Student: What is the target?

Tutor: It is Gar1, a protein of the H/ACA RNA-protein complex, from a Thermoproteota archaeon.

Student: The binder is an antibody Fv, numbered sequentially along each chain.

Target: MRRFGRIVKVTRSRNFLIKLYTKIEKDPKDLKVVTRKMEIIGVVRDVIGRVEKPYALVKVLVPLHLAEDYIGADTYLLSKEEEKKLLRRSSNV

Starting design: VH: QVQLVESGGGLIQPGGSLRLSCAVSGFTVSRKDMTWVRQAPGKGLEWVSVIITVGSTFYADSVVGRFTISRDNSKNTLYLQMNSLRAEDTAVYYCASPEGYEPPNDSLAYWGQGTLVTVSS VL: DIQMTQSPSTLSASVGDRVTITCRASQSVAKFLAWYQQKPGKAPKLLIYDATSLQSGVPSRFSGSGSGTEFTLTISSLQPDDFATYYCQQLQYFPVHTFGQGTKVDIK

The predicted pose of the binder on its target:
């Protein structure tokens, strides 16, 4: 999973606004977004903002009343293949 | 002062089992991602396993299904249970941790001295 | 699938030389690259994080540069304490934070 960005707010359109750590070379639209807890929290809808300050709009997939609890979280971008591998490789302690 | 101290290395036959310990001082073991890195004699560093703060565990393909990373908060200790050991598992095993508590600063600022595991007939 | 390739594998240098070591990633790792120093029989020591940031307590003769797929570690004036093996590590792709194969700096 590649580093994605930090959640800065929940928008009126029920998206996470995520400040990206770096420019994303490949279009991330429709890819899942996860936290360090390996929790899928959203799906990428768009990349916006200035070239030097890119943001992503990520559709919230967690219960909306919990969405603001994720503000400040670091996130990762999950490919379709990595989503499958995550289910195979994950183990609980 | 942060200190990591590995123990439990030794000589074992192929197919055997061994548990490594990493005694942690200077922080609570569950508050940081904890990593095992190994180095075969005369070779480079190889990432082996991580347990992240929420308890999820991840492994290199070379050890998945044979090794188990764990921690015990009451003893402030990280473990690596190694089963079905092979000659290619022969290495010095290090535990390591980042300086900070959260990503993106995953660089390994703290290292133990290492413990040698030798798998030989 | 990320591979980290260092060059050269070994170099010989004299005290006072400028030394440059390179690290190439098979895919962009952006700025998420660390450099480590390791002496025989010792644990690795973090030198550089985020490609260019000097770790606390590391001498200023060490510097890092690069982003994306190509990175360099530079020692501006080699000291006797700097004869060691140096490793890069990518930290862009979790969970497997891949190391390079190492570069040995020998005295000649």

Where is the site?

Tutor: It spans the target's strand residues M1, R2, R3 and Y76 and loop residues Y21, T22, R36, K37 and M38, mixing positive charges with greasy surfaces. All structures and outcomes here are computed, not measured.

Student: What does heavy-chain P103Y do in the first round?

Tutor: Computed binding is essentially unchanged. This CDR-H3 proline only grazes the target's R6. Tyrosine lies against the target's R36 and hydrogen-bonds to it, but that brings no net gain, and proline stays.

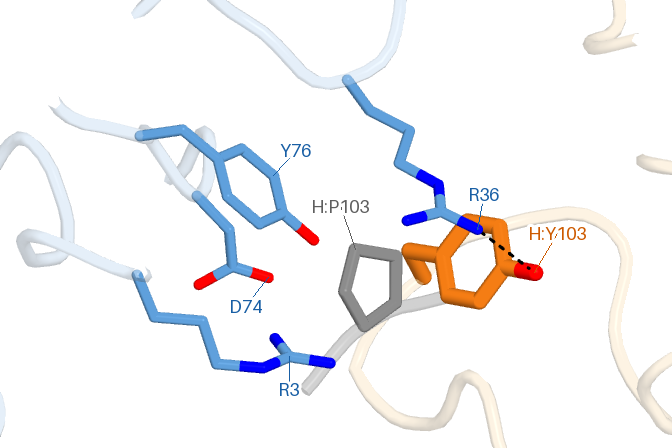
Heavy-chain P103Y near target R3, R36, D74 and Y76, with the old side chain gray, the new one orange and target residues blue. Each close-up shows one of several predicted models, with close polar atoms joined by dashes; some don't hold up in repeat predictions, and the text doesn't count them.

Student: And light-chain F32S, in CDR-L1?

Tutor: It is predicted to bind far worse. Phenylalanine rests against the target's R3 and Y21, and with serine no reliable complex emerges. A small polar group probably cannot replace that broad ring.

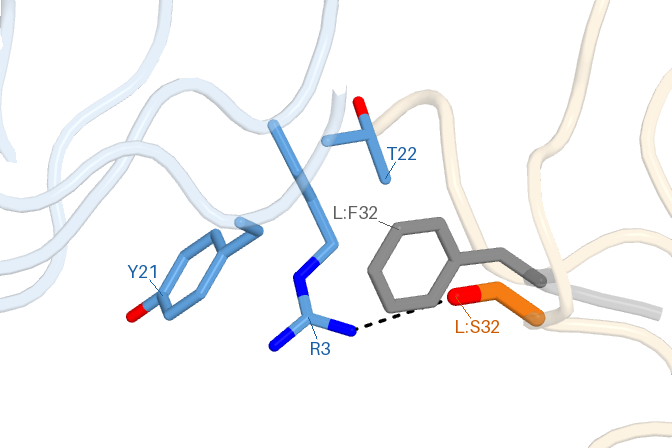
Light-chain F32S with target R3, Y21 and T22.

Student: What about heavy-chain T57A with light-chain F94I?

Tutor: The pair ranks much lower, with no dependable placement. T57, in CDR-H2, merely brushes the target's R89. F94, in CDR-L3, nestles against the target's M1, R36 and Y76 and shares a backbone hydrogen bond with M1. It has more to lose, though this round cannot separate the edits.

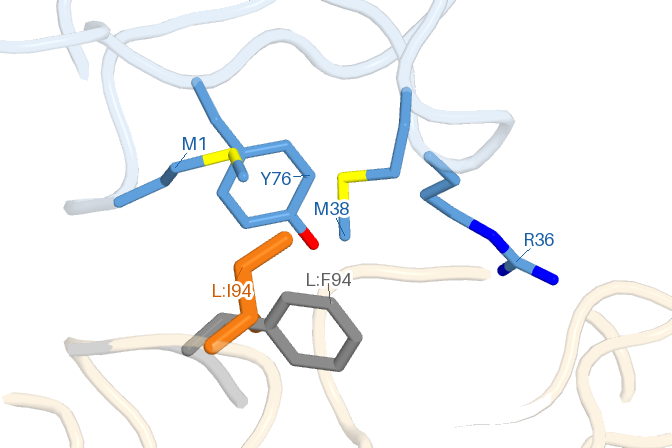
Light-chain F94I with target M1, R36, M38 and Y76.

Student: Heavy-chain T57S together with light-chain S28P?

Tutor: The ranking holds about level, so neither is kept. Serine gives up threonine's faint touch on the target's R89, while proline in CDR-L1 skims the target's E25 as serine does. Little contact is at stake.

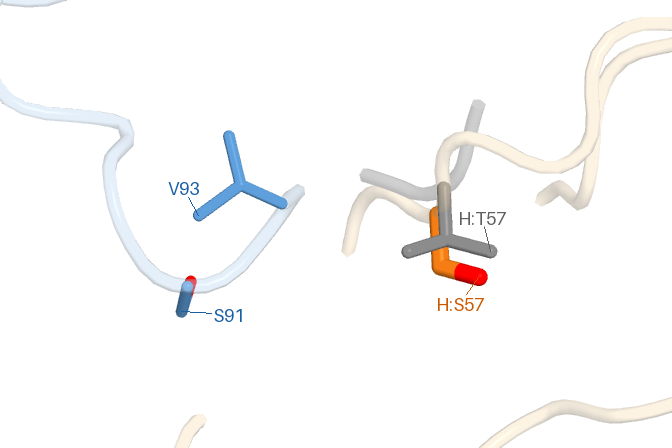
Heavy-chain T57S with target S91 and V93.

Student: How does light-chain F94S fare?

Tutor: Computed binding goes down sharply, and the binder's position becomes uncertain. Serine could still offer a backbone hydrogen bond, so the ring's contact with the target's M1, R36 and Y76 is probably what is missed.

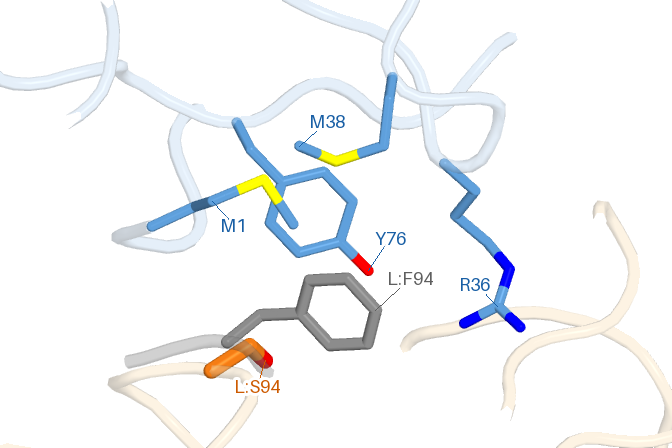
Light-chain F94S with target M1, R36, M38 and Y76.

Student: And the longer side chain of light-chain F94Q?

Tutor: This is expected to be a weaker binder, though the drop is smaller than with serine. Again no convincing pose forms. Glutamine has reach, but its polar tip seems a poor substitute for a hydrophobic ring.

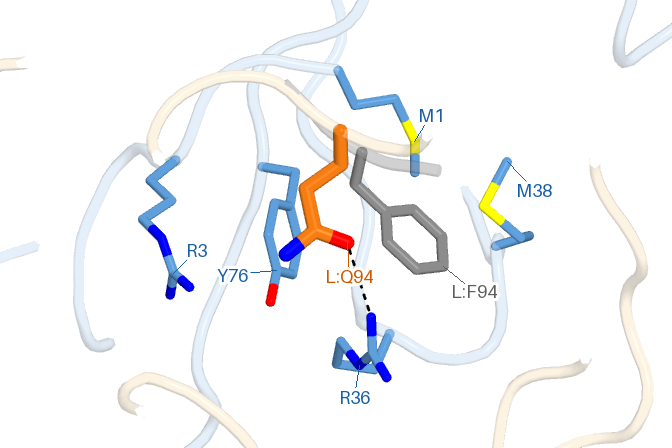
Light-chain F94Q with target M1, R3, R36, M38 and Y76.

Student: Heavy-chain E102A plus light-chain F94P?

Tutor: Predicted binding falls steeply, without a trustworthy complex. E102, in CDR-H3, has no lasting contact with the target. Proline removes both the aromatic ring and the backbone NH at 94, a plausible cause, although the edits are not isolated.

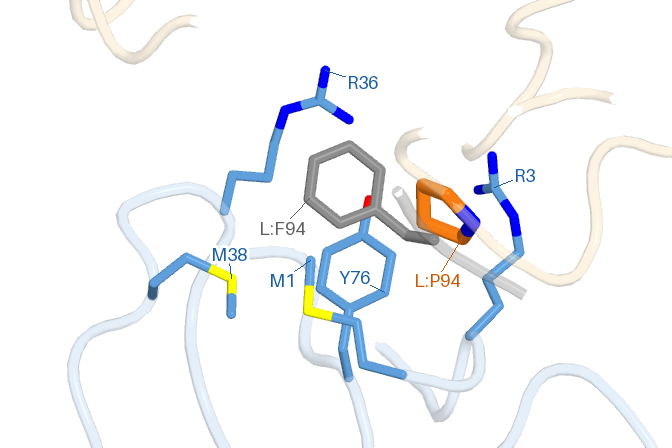
Light-chain F94P with target M1, R3, R36, M38 and Y76.

Student: What happens with light-chain F94M?

Tutor: It ranks lower. Methionine preserves the backbone bond to the target's M1 and the contacts with M1 and Y76, but loses R36. Being greasy apparently covers only part of phenylalanine's job.

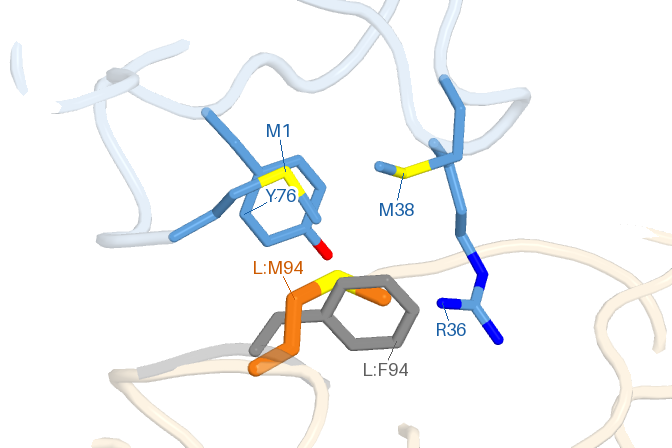
Light-chain F94M with target M1, R36, M38 and Y76.

Student: Heavy-chain I51V with light-chain A30F?

Tutor: Together they are predicted to bind worse, and the docking is unresolved. I51, in CDR-H2, makes no consistent target contact, while A30, in CDR-L1, sits against the target's T22. A ring may crowd that spot, but either edit could be responsible.

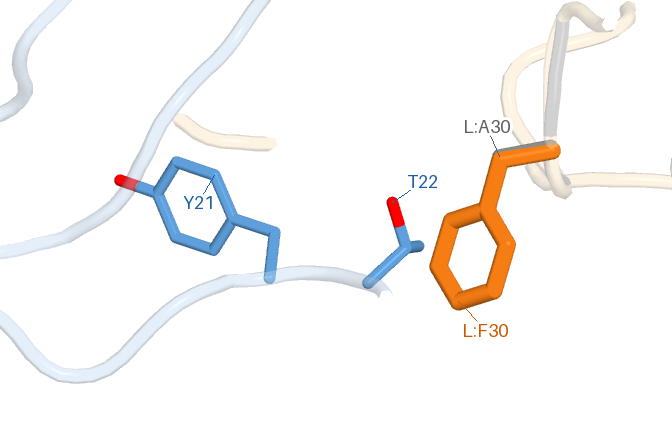
Light-chain A30F with target Y21 and T22, the variant overlaid on the earlier design's pose.

Student: And light-chain V96P, in CDR-L3?

Tutor: Computed binding goes down. Neither residue holds a contact with the target, so contacts don't explain it. Proline might distort the loop carrying F94.

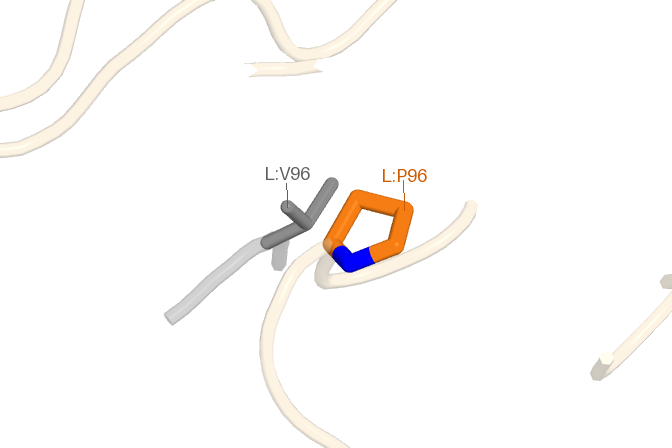
Light-chain V96P, with no target residue near enough to draw.

Student: What does heavy-chain S56L do?

Tutor: It is predicted to bind better, and replaces the starting design as the best design so far. This CDR-H2 serine hardly reaches the target's K37, whereas leucine settles against M38, a natural hydrophobic partner. Heavy-chain F58 also gains contact with the target's R89.

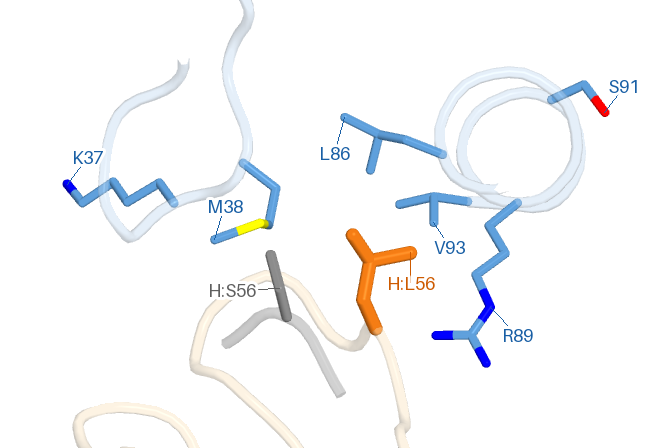
Heavy-chain S56L with target K37, M38, L86, R89, S91 and V93.

Student: On that background, light-chain F94H?

Tutor: It ranks far below the best design so far. Histidine retains the target's M1, including the backbone bond, and Y76, but loses R36 and M38, which phenylalanine now also touches. Heavy-chain F58 loses R89 too. The ring is probably too small and polar for this patch.

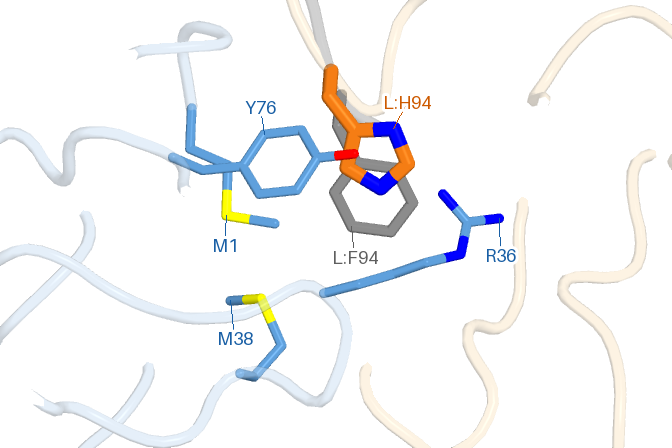
Light-chain F94H with target M1, R36, M38 and Y76.

Student: And light-chain F32W?

Tutor: A weaker binder is expected. Tryptophan keeps the target's R3 and Y21 and adds T22, while heavy-chain P103 picks up the target's D74. Those added contacts don't account for the loss; perhaps the larger ring fits less comfortably.

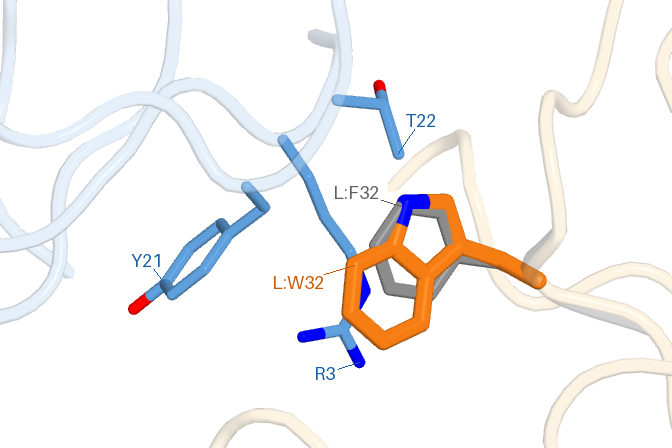
Light-chain F32W with target R3, Y21 and T22, the old binder overlaid on the new pose.

Student: What about light-chain Q92R, in CDR-L3?

Tutor: Computed binding goes down a long way. Glutamine leans on the target's R3, and their backbones hydrogen-bond. Arginine keeps that bond and forms a salt bridge to the target's E25, which light-chain S28 now also hydrogen-bonds. But it presses its positive charge against the target's R2, light-chain L91 loses its backbone bond to R3, and F94 loses M38. Repulsion and lost contacts seem to outweigh the gains.

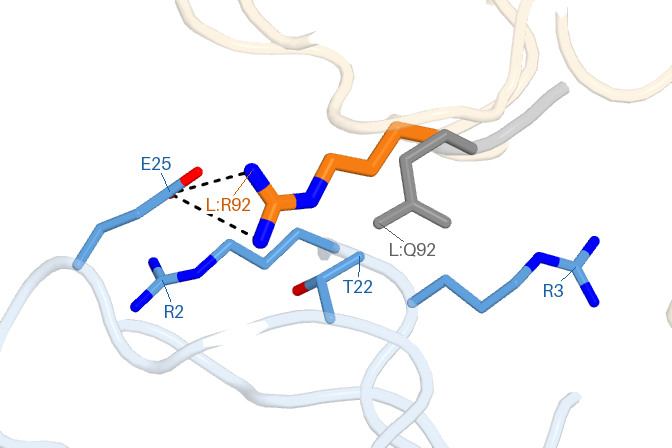
Light-chain Q92R with target R2, R3, T22 and E25.

Student: Light-chain F32G?

Tutor: It is predicted to bind much worse, with no credible arrangement of the partners. Glycine leaves no side chain to meet the target's R3 and Y21, which, as with serine, suggests they need a ring.

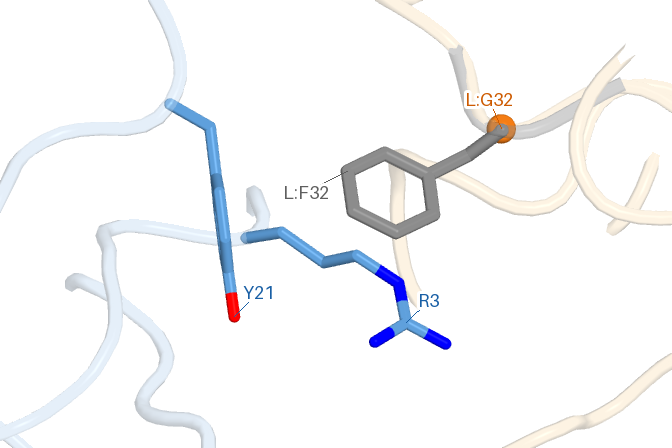
Light-chain F32G with target R3 and Y21, the variant overlaid on the earlier design's pose.

Student: How about light-chain S28L?

Tutor: Computed binding goes up, making this the best design so far, with heavy-chain S56L retained. Serine only skims the target's T22 here, while leucine reaches K23, whose long hydrocarbon stem may suit it. The gain comes despite light-chain F94 losing the target's R36.

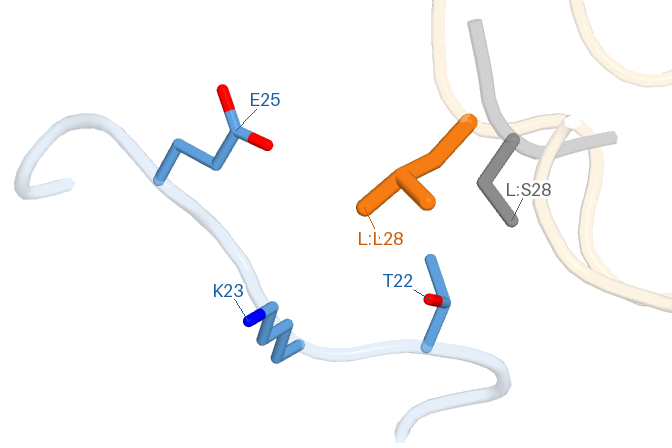
Light-chain S28L with target T22, K23 and E25.

Student: And light-chain L91I, in CDR-L3?

Tutor: That ranks far lower. The backbone bond to the target's R3 survives, and heavy-chain P103 even gains R36, so the contacts offer no explanation. Isoleucine branches closer to the backbone and might strain the loop.

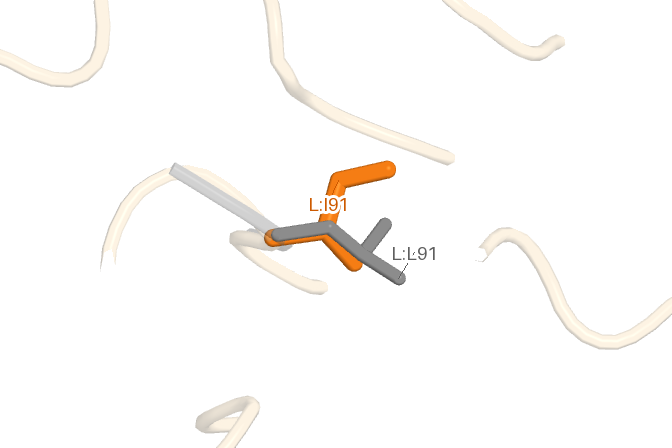
Light-chain L91I, with no target residue close enough to show.

Student: What of heavy-chain F58W with light-chain Y93D?

Tutor: The pair is expected to be a stronger binder, and both are kept. In CDR-H2, tryptophan holds phenylalanine's contacts with the target's M1 and R89 and adds M38. In CDR-L3, tyrosine simply lies against the target's R2, whereas aspartate forms a salt bridge with it. Light-chain F94 also regains R36. Both edits make chemical sense, but neither can be credited alone.

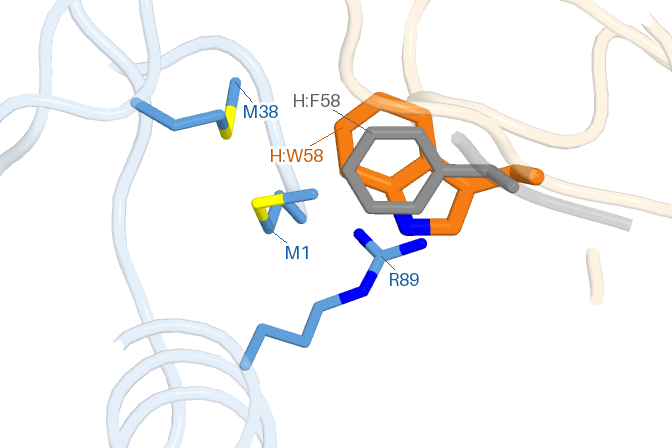
Heavy-chain F58W with target M1, M38 and R89.

Student: Which design is best overall?

Tutor: The one carrying heavy-chain S56L and F58W with light-chain S28L and Y93D. It is predicted to bind far better than the start, with a confidently modelled interface.

Final design: VH: QVQLVESGGGLIQPGGSLRLSCAVSGFTVSRKDMTWVRQAPGKGLEWVSVIITVGLTWYADSVVGRFTISRDNSKNTLYLQMNSLRAEDTAVYYCASPEGYEPPNDSLAYWGQGTLVTVSS VL: DIQMTQSPSTLSASVGDRVTITCRASQLVAKFLAWYQQKPGKAPKLLIYDATSLQSGVPSRFSGSGSGTEFTLTISSLQPDDFATYYCQQLQDFPVHTFGQGTKVDIK

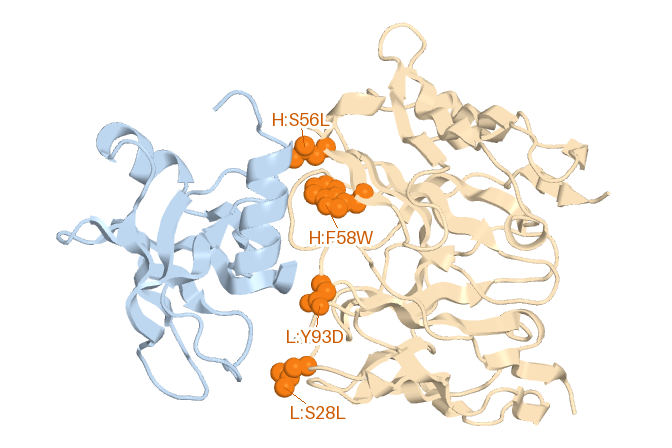
The final complex, with the target pale blue, the binder pale orange and side chains that differ from the start as orange spheres.

Student: So what does this target want from a binder?

Tutor: The predictions favor acidic partners for its arginines: heavy-chain D33 for R36, heavy-chain D106 for R3 and R36, and light-chain D93 for R2. The first two are never varied, and D93 is tried only alongside W58.

They favor phenylalanine at light-chain 94, against the target's M1, R36, M38 and Y76, and at light-chain 32, against R3 and Y21. Every replacement tried at either position ranks lower. The backbone bonds from light-chain L91, Q92 and F94 to the target's R3 and M1 look worth preserving.

Around that core, they favor larger hydrophobic side chains: heavy-chain L56 and W58 around the target's M38, and light-chain L28 beside the target's K23 to E25 stretch. They disfavor positive charge next to the target's R2, and isoleucine at light-chain 91 or proline at 96, where the shape of CDR-L3 may be at stake.